# An antibody Fv against an Aminivibrio nucleotidyl transferase domain

The starting design was an antibody Fv set against a helical face of a polymerase nucleotidyl transferase domain-containing protein from Aminivibrio. All structures and binding effects here were computed, and none was tested experimentally.

Target sequence: MTAQRPVEDKKTIFATLETVRNDLSTLGVVSIGLFGSFARGEQNDESDVDLLVEFEEEKRTFDNFMDLAFLLESLFGRKVEIITPEAMSPYILPTVLKEVELFHVAA

Starting Fv: VH: QVQLQQPGAELVKPGASVKLSCKASGYGADIHRMHWVKQRPGRGLEWIGRINSDIDLIAYNEKFKSKATLTVDKPSSTAYMALSSLTSADSAVYYCARFDYSFDESKDYWGQGTTLTVSS VL: QAVVTQESALTTSPGETVTLTCRSSTGFDSIYYFINWVQEKPDHLFTGLIGGNNNRVPGVPARFSGSLIGDKAALTITGGQTEDEAIYFCALGTYRYMVFGGGTKLTVL

Backbone model:
Amino acid sequence: MTAQRPVEDKKTIFATLETVRNDLSTLGVVSIGLFGSFARGEQNDESDVDLLVEFEEEKRTFDNFMDLAFLLESLFGRKVEIITPEAMSPYILPTVLKEVELFHVAA
Amino acid sequence: QVQLQQPGAELVKPGASVKLSCKASGYGADIHRMHWVKQRPGRGLEWIGRINSDIDLIAYNEKFKSKATLTVDKPSSTAYMALSSLTSADSAVYYCARFDYSFDESKDYWGQGTTLTVSS
Amino acid sequence: QAVVTQESALTTSPGETVTLTCRSSTGFDSIYYFINWVQEKPDHLFTGLIGGNNNRVPGVPARFSGSLIGDKAALTITGGQTEDEAIYFCALGTYRYMVFGGGTKLTVL
């Protein structure tokens, strides 16, 4: 696997996601929501990429989760923190949803 | 039922390469994903890696990434693992396995293993 | 990288409850980690028992259950049978690795 320069901002993150739409669809990804420091423009060289990911119900599997994480870390050159809406605290999710910027896999 | 079929044995010489096969069959069989596992007597199990050929993604255990190469041939429903530069340490039983673990449901399927003997 | 540790051997009797444990050097408090349990019987016969920490594989007897407690995972066999004599491996799954424990040889006397 070839090392990538770390993505520097959310514009680059969304452009990168665009290049792998078909792979995301194959893994059953419905949407990817960017939140955290990259969504707020507060990222630095040490920042992880925080993602809220919705899978198709039958595709919400360990292997698809692992493949998605591995794929995106290789593309972004950064650690990726992936969580599903189902796994997020109901007390935190509304706050995340207010800042989240969504990438929809189907156009 | 998914079934994974492997040859029972392979005999090869040191320094050679070998390509181990794992054929998937049965209802719901999906060959684009496969895990490979090594077992030596008294040494337990070692995960070698996994492949998802639909998205060209392969993850290797670091110990094996210069030793093993994983591929899939979808028309024949066969996954392959090639092992290079064989030594006696590569003598082991090698399994292919499917681990279809969802957060709500788990399925797994194991091949019966191929015994690889590396001998002069 | 995690190191996964299991008891090397345990002995039980038919009808008794036995618990096998599995520990990770990195713990199990991340959503990226899960534990699977696999049974090996003679002639390299592997059968998955538990996936996703506690999800019994279809066809596995109800006497097998999995659980997580802190930095431990447990496989509990409630009312063990003589055919449960086998080697049991736990496997820690992460997004990059699957790491197997050394296996526990269960003897049923």

Numbering runs sequentially along each chain. Heavy-chain Arg33 and Arg50 formed salt bridges with target Asp67, while heavy-chain CDR-H3 lay along target Arg60 to Asp63. The light chain covered target Phe62, Phe65, Met66 and Phe70 and reached Glu73. In each trial, a script mutated the parent sequence, the best design up to then.

## The light-chain loops

Trial 1 made light-chain p.Tyr97Asn, replacing a ring that grazed target Met66. Predicted binding hardly moved. Asparagine found no steady contact, suggesting the ring had contributed little.

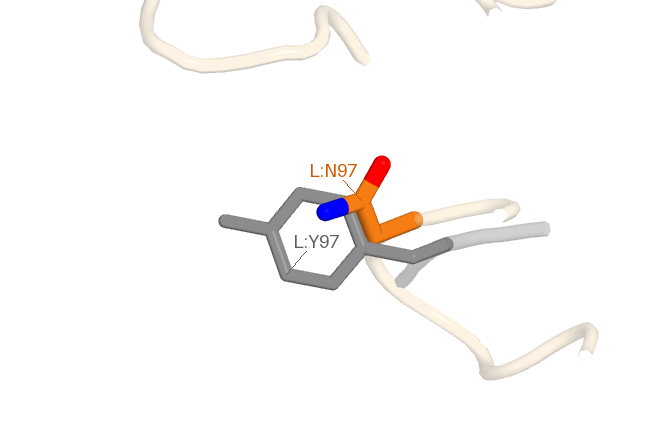
Light-chain p.Tyr97Asn, with the old side chain gray and the new orange; target residues, blue in other close-ups, are too distant to appear. Throughout, dashed lines are the polar contacts of just the one model drawn; the text counts only contacts that most of the models share.

Trial 2 paired heavy-chain p.Phe103Trp, beside target Arg60, with light-chain p.Tyr32Gly, where tyrosine packed against target Phe65 and hydrogen-bonded to Glu81. The pair was predicted to leave binding unchanged. Tryptophan kept its Arg60 contact, while glycine only brushed Phe65, so the tyrosine seemed dispensable in this combination.

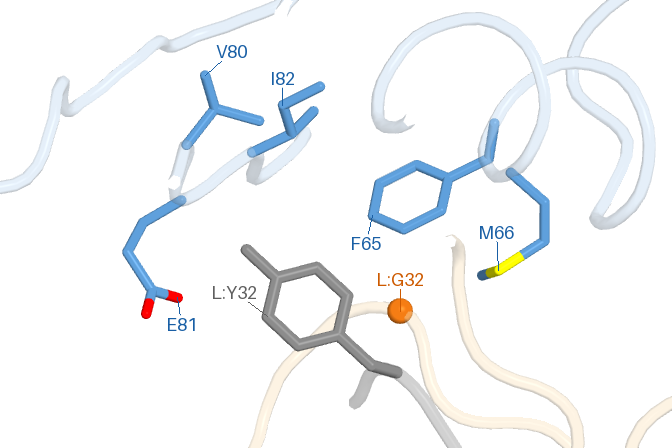
Light-chain p.Tyr32Gly with target Phe65, Glu81 and Ile82.

Trial 3 introduced light-chain p.Gly93Glu at a glycine that skimmed target Phe62. It was predicted to improve binding and entered the parent sequence. Glutamate sat near target Asp63, a like-charge pairing that cannot explain the gain. The benefit may have been indirect: heavy-chain Tyr101 added a backbone hydrogen bond to Asp63, and packing grew at target Thr61 and Phe70.

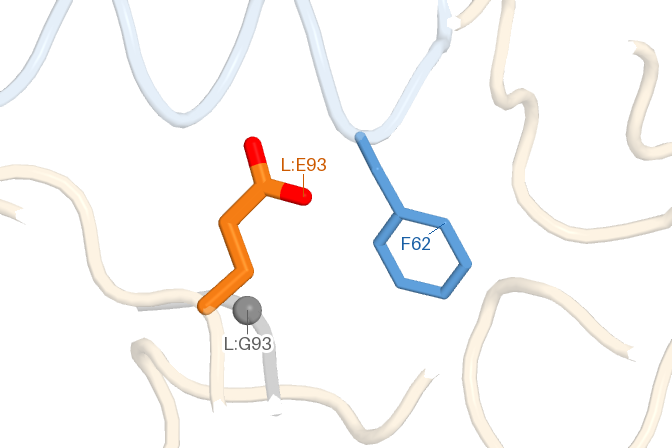
Light-chain p.Gly93Glu with target Phe62.

## CDR-H3 and the target backbone

Trial 4 combined heavy-chain p.Tyr101Phe with light-chain p.Arg96Leu. The tyrosine had bonded backbone to backbone with target Phe62 and Asp63, and the arginine had a salt bridge to target Glu73. Together they were predicted to impair binding. Phenylalanine still rested on Phe62 but without the hydrogen bonds, and leucine exchanged the bridge for packing on target Phe70. Either polar loss could have contributed.

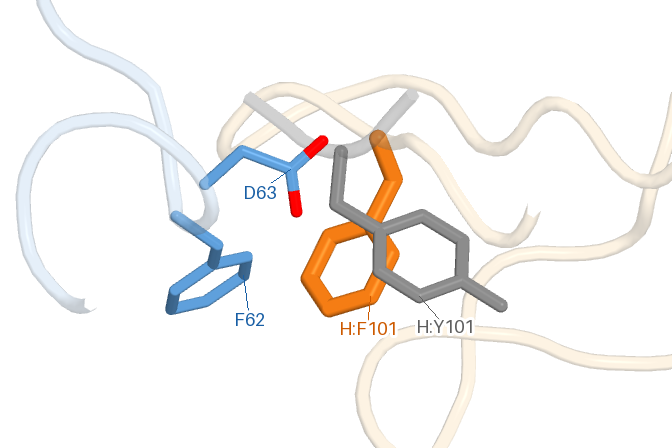
Heavy-chain p.Tyr101Phe with target Phe62 and Asp63.

Trial 5 replaced the same tyrosine through heavy-chain p.Tyr101Asn and added light-chain p.Asn54Leu, at a site with no steady target contact. Binding was predicted to improve, and both were kept. Asparagine preserved the backbone bonds and Phe62 packing, so a ring appeared unnecessary there. Leucine made no lasting contact, but light-chain Asn53 now met Phe62, and heavy-chain Arg33 traded its hydrogen bond with target Asn64 for a possibly helpful salt bridge to Asp63.

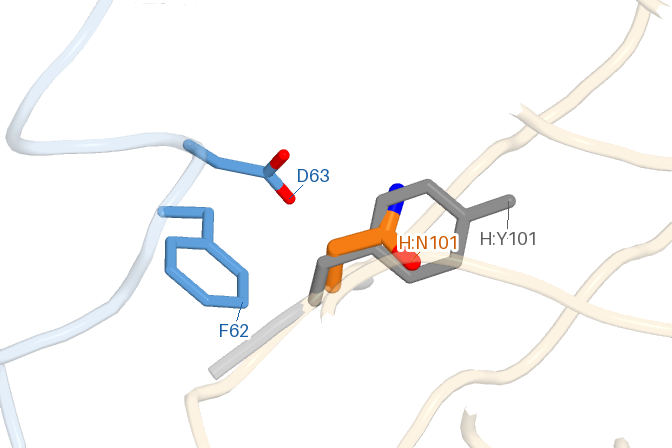
Heavy-chain p.Tyr101Asn with target Phe62 and Asp63.

Trial 6 tried heavy-chain p.Asn101His at that backbone link, light-chain p.Ser30Gly at a residue without steady contact, and light-chain p.Phe34Ile over target Phe62 and Met66. The models showed no clear change in binding. Histidine and isoleucine reproduced their predecessors' contacts, a likely reason, and glycine just reached Phe62.

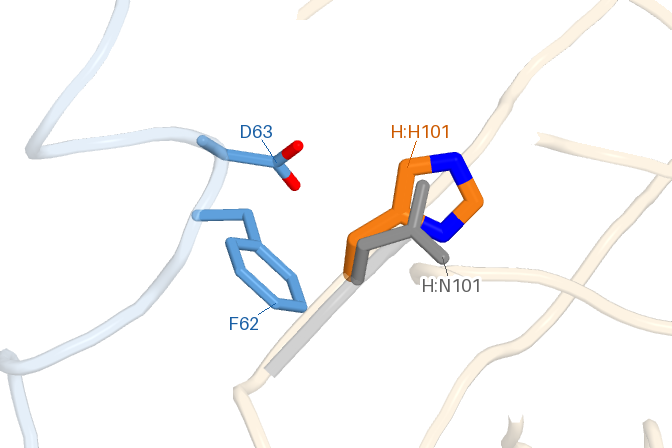
Heavy-chain p.Asn101His with target Phe62 and Asp63.

## Around the central helix

Trial 7 made heavy-chain p.Ile55Leu, against target Asp23, Thr26 and Leu27; heavy-chain p.Asp100Asn, near target Asp63; and light-chain p.Tyr32Met, where tyrosine now lay on target Phe65, Glu81 and Ile82 and bonded to the Ile82 backbone. The set was predicted to impair binding. Leucine kept its contacts and asparagine removed a like-charge pairing, but methionine packed only on Phe65 and Ala69. Heavy-chain Asn101 also lost its backbone-to-backbone bond with Asp63, perhaps part of the cost.

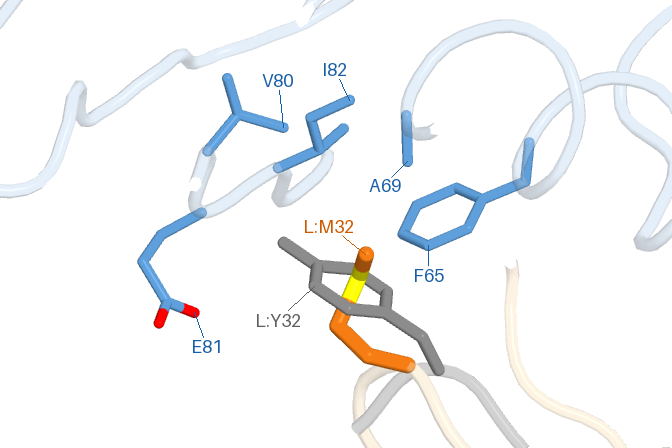
Light-chain p.Tyr32Met with target Phe65, Ala69 and Ile82.

Trial 8 brought together heavy-chain p.Phe99Ile, at the fringe of target Asp63; light-chain p.Phe34Val, on target Phe62 and Met66; and light-chain p.Tyr95His, where tyrosine covered target Met66, Ala69 and Phe70 and hydrogen-bonded to Glu73. Predicted binding improved, and all three joined the parent sequence. The smaller residues kept nearly the same contacts, including the Glu73 bond. Less bulk may have eased the fit, though no mutation can be credited alone.

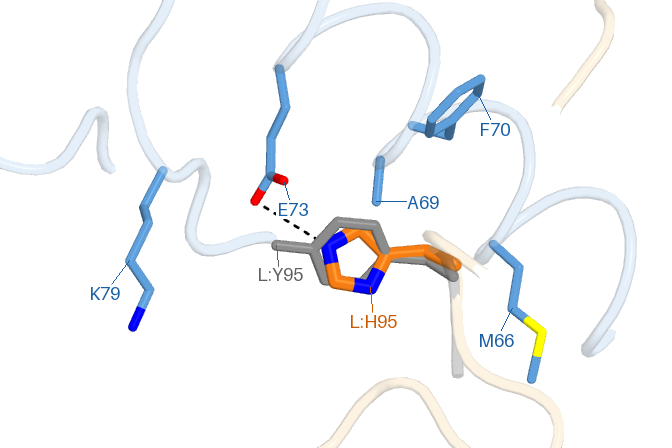
Light-chain p.Tyr95His with target Met66, Ala69, Phe70 and Glu73.

In trial 9, heavy-chain p.Asn52Asp altered a hydrogen-bond partner of target Asp67, heavy-chain p.Leu57Gly removed a side chain lying on target Asp67, Phe70 and Leu71, and light-chain p.Arg96Asn replaced the Glu73 bridge partner. This was predicted to impair binding severely. No reliable pose emerged, so the new contacts are unknown. An acid facing Asp67 and lost hydrophobic cover are plausible causes.

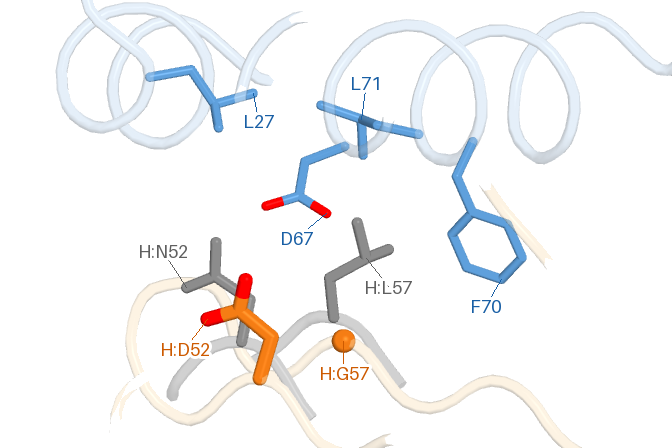
Heavy-chain p.Leu57Gly and p.Asn52Asp with target Asp67, Phe70 and Leu71.

Trial 10 changed the heavy-chain partners of target Asp67 and of the Phe62–Asp63 backbone, through p.Asn52Leu and p.Asn101Ala. A large loss of binding was predicted. Leucine touched Asp67 but could not hydrogen-bond through its side chain, and alanine retained only a backbone bond to Asp63. Both polar anchors had weakened, which probably outweighed a new bridge from heavy-chain Arg98 to Asp63.

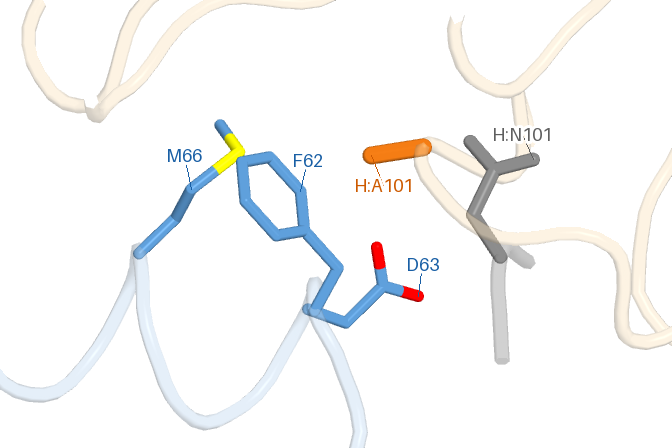
Heavy-chain p.Asn101Ala with target Phe62, Asp63 and Met66.

Trial 11 combined heavy-chain p.Ser102Gly, on target Thr61, with heavy-chain p.Asp30Thr and light-chain p.Leu54Phe, neither site in steady contact. Predicted binding stayed level. Glycine grazed Thr61 and Phe62 and the others remained clear of the target, suggesting tolerant positions.

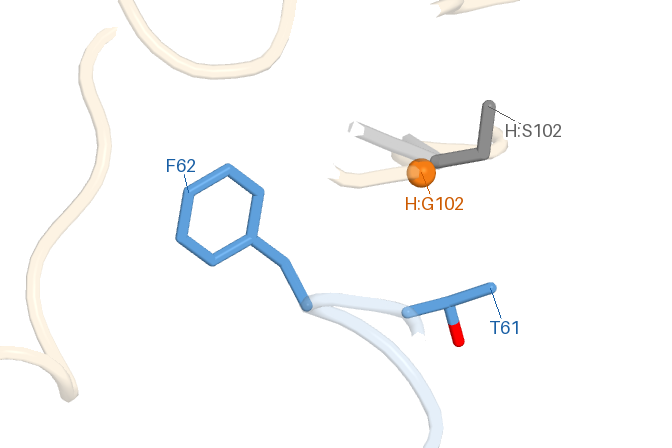
Heavy-chain p.Ser102Gly with target Thr61 and Phe62.

## CDR-L3 and target Glu73

Trial 12 made heavy-chain p.Ile55Val, on target Asp23, Thr26 and Leu27; light-chain p.Gly52Asn, at the edge of target Phe62; and light-chain p.His95Asp, at the hydrogen bond to target Glu73. These were predicted to impair binding sharply. Valine and asparagine kept the old contacts, but aspartate lost target Phe70 and put a negative charge beside Glu73, making repulsion a likely contributor.

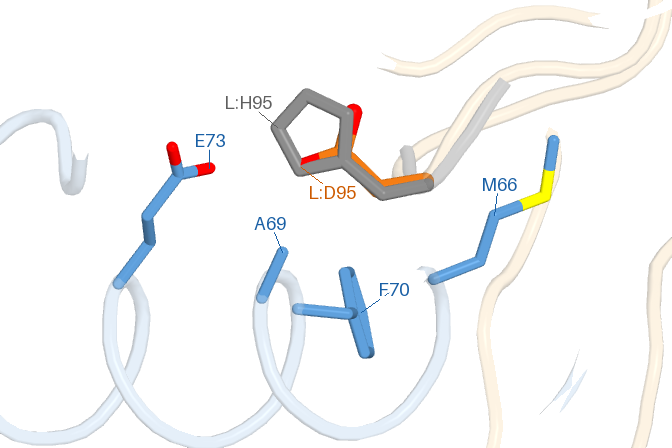
Light-chain p.His95Asp with target Met66, Phe70 and Glu73.

Trial 13 joined heavy-chain p.Asp30Thr, off the interface, and p.Asp54Ala, grazing target Thr26, with light-chain p.Arg96Ser at the Glu73 bridge. Binding was predicted to hold steady. The heavy-chain contacts were unchanged and serine settled against target Phe70, so the bridge appeared nonessential.

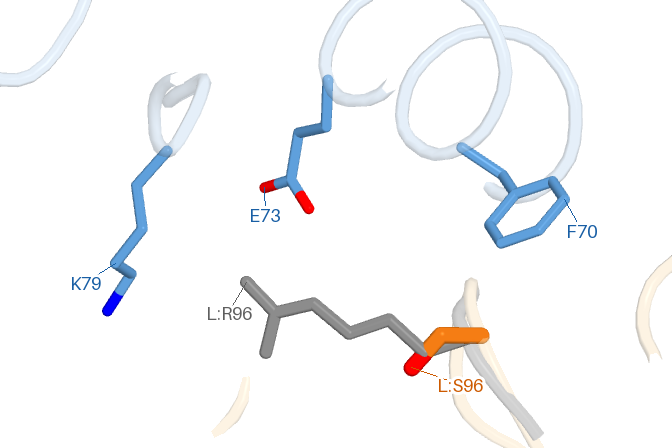
Light-chain p.Arg96Ser with target Phe70 and Glu73.

Trial 14 replaced both partners of target Glu73 through light-chain p.His95Ser and p.Arg96Thr. Little difference in binding was predicted. Serine packed only on target Met66, and threonine on Phe70. Leaving Glu73 unpaired seemed less costly than confronting it with an acid.

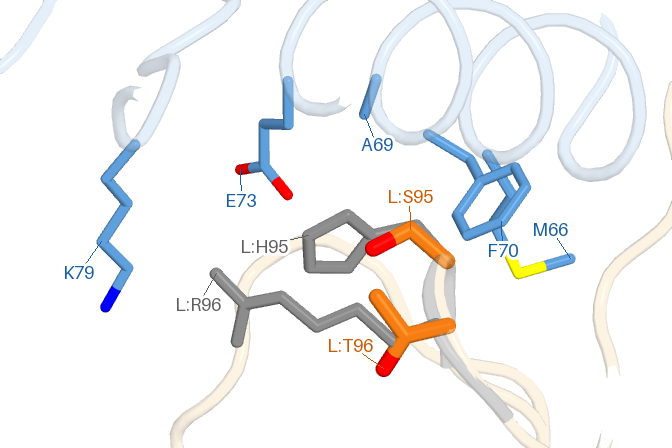
Light-chain p.His95Ser and p.Arg96Thr with target Met66, Phe70 and Glu73.

Trial 15 coupled light-chain p.Ile31Gly, which lightly touched target Phe65 and Ile82, with light-chain p.Arg96Ser at the Glu73 bridge. The predicted effect on binding was negligible. Glycine lost contact and serine again met target Phe70, suggesting neither original side chain was critical.

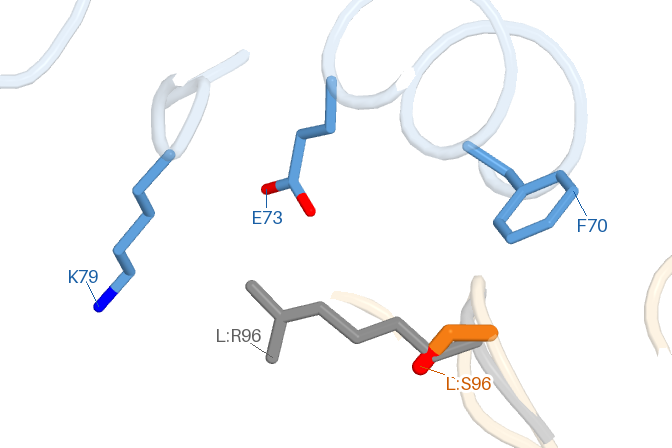
Light-chain p.Arg96Ser with target Phe70, Glu73 and Lys79.

## The hydrophobic face and target Asp63

Trial 16 introduced heavy-chain p.Leu57Trp, on target Asp67, Phe70 and Leu71; heavy-chain p.Phe103Tyr, along target Arg60 to Phe62; and light-chain p.His95Tyr, beside target Glu73. The combination was predicted to impair binding greatly. Tryptophan shifted from Asp67 toward target Ser74, and heavy-chain Tyr103 only skimmed its partners. Light-chain Tyr95 made the contacts it had in earlier parent sequences, so poor heavy-chain fit seems the likelier cause.

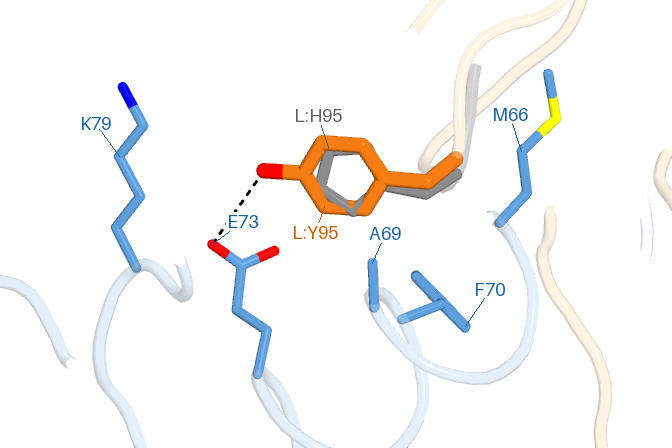
Light-chain p.His95Tyr with target Met66, Phe70 and Glu73.

Trial 17 made heavy-chain p.Arg33Ala, at the bridges to target Asp63 and Asp67; heavy-chain p.Ile55Tyr, on target Asp23, Thr26 and Leu27; and light-chain p.Tyr32Val, where tyrosine bonded to the backbone of target Val80 and Ile82. Predicted binding fell steeply. Alanine made no steady contact, the new tyrosine left Asp23 for Asp67, and valine packed on target Phe65 and Met66 without hydrogen bonds. Since an earlier parent tolerated losing light-chain Tyr32, the missing bridges are a leading suspect.

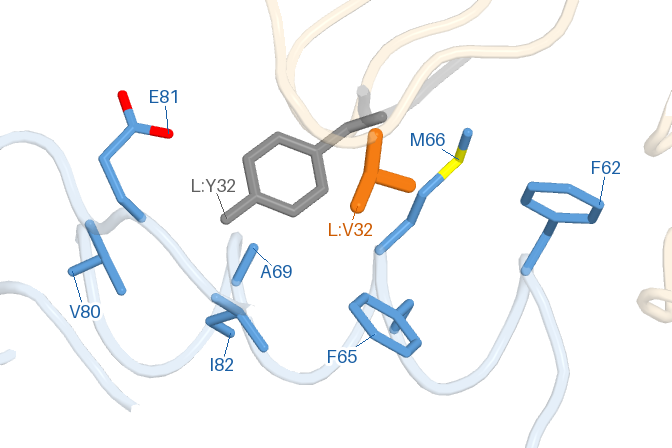
Light-chain p.Tyr32Val with target Phe65, Met66, Val80 and Ile82.

Trial 18 paired heavy-chain p.Ile58Leu, grazing target Phe70, with light-chain p.Glu93Tyr, where glutamate lay near target Asp63 and by now packed on Met66. Binding was predicted to remain similar. Leucine still grazed Phe70 and tyrosine kept the Met66 contact, hinting that filling this space mattered more than charge.

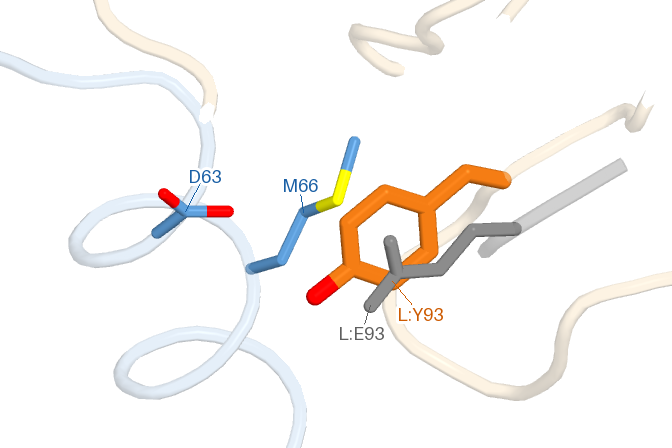
Light-chain p.Glu93Tyr with target Asp63 and Met66.

## The whole interface

The best design came from trial 8 and was predicted to bind far better than the start, with a confidently modeled interface. It carried heavy-chain p.Phe99Ile and p.Tyr101Asn, plus light-chain p.Phe34Val, p.Asn54Leu, p.Gly93Glu and p.Tyr95His.

Final Fv: VH: QVQLQQPGAELVKPGASVKLSCKASGYGADIHRMHWVKQRPGRGLEWIGRINSDIDLIAYNEKFKSKATLTVDKPSSTAYMALSSLTSADSAVYYCARIDNSFDESKDYWGQGTTLTVSS VL: QAVVTQESALTTSPGETVTLTCRSSTGFDSIYYVINWVQEKPDHLFTGLIGGNLNRVPGVPARFSGSLIGDKAALTITGGQTEDEAIYFCALETHRYMVFGGGTKLTVL

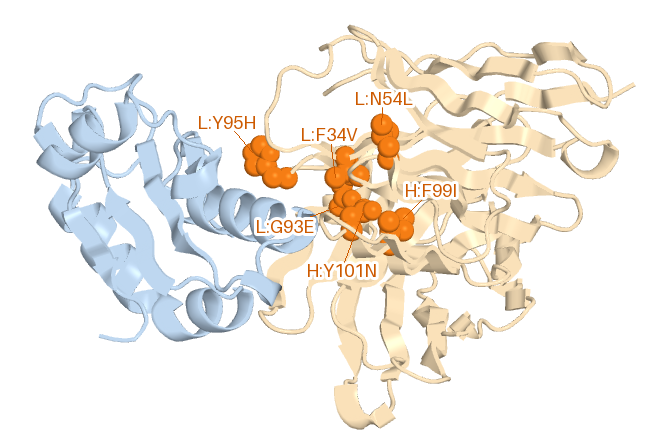
The final complex, with the target pale blue, the binder pale orange and changed side chains as orange spheres.

Although most mutations were tested in groups, the predictions favor meeting target Asp63 and Asp67 with a positive charge at heavy-chain 33 and a neutral hydrogen-bond donor at heavy-chain 52. Heavy-chain 101 should preserve the backbone pairing with target Phe62 and Asp63, as asparagine and histidine did.

The models also favor medium aliphatic side chains at heavy-chain 55 and 57, covering target Leu27, Phe70 and Leu71, and at light-chain 34, over target Phe62 and Met66. Light-chain 93 did better with a side chain than with glycine, and histidine suited light-chain 95, while light-chain 96 accepted small polar residues. They disfavor acids facing target Asp67 or Glu73, loss of heavy-chain Arg33, and either glycine or bulky rings in place of the heavy-chain aliphatic contacts.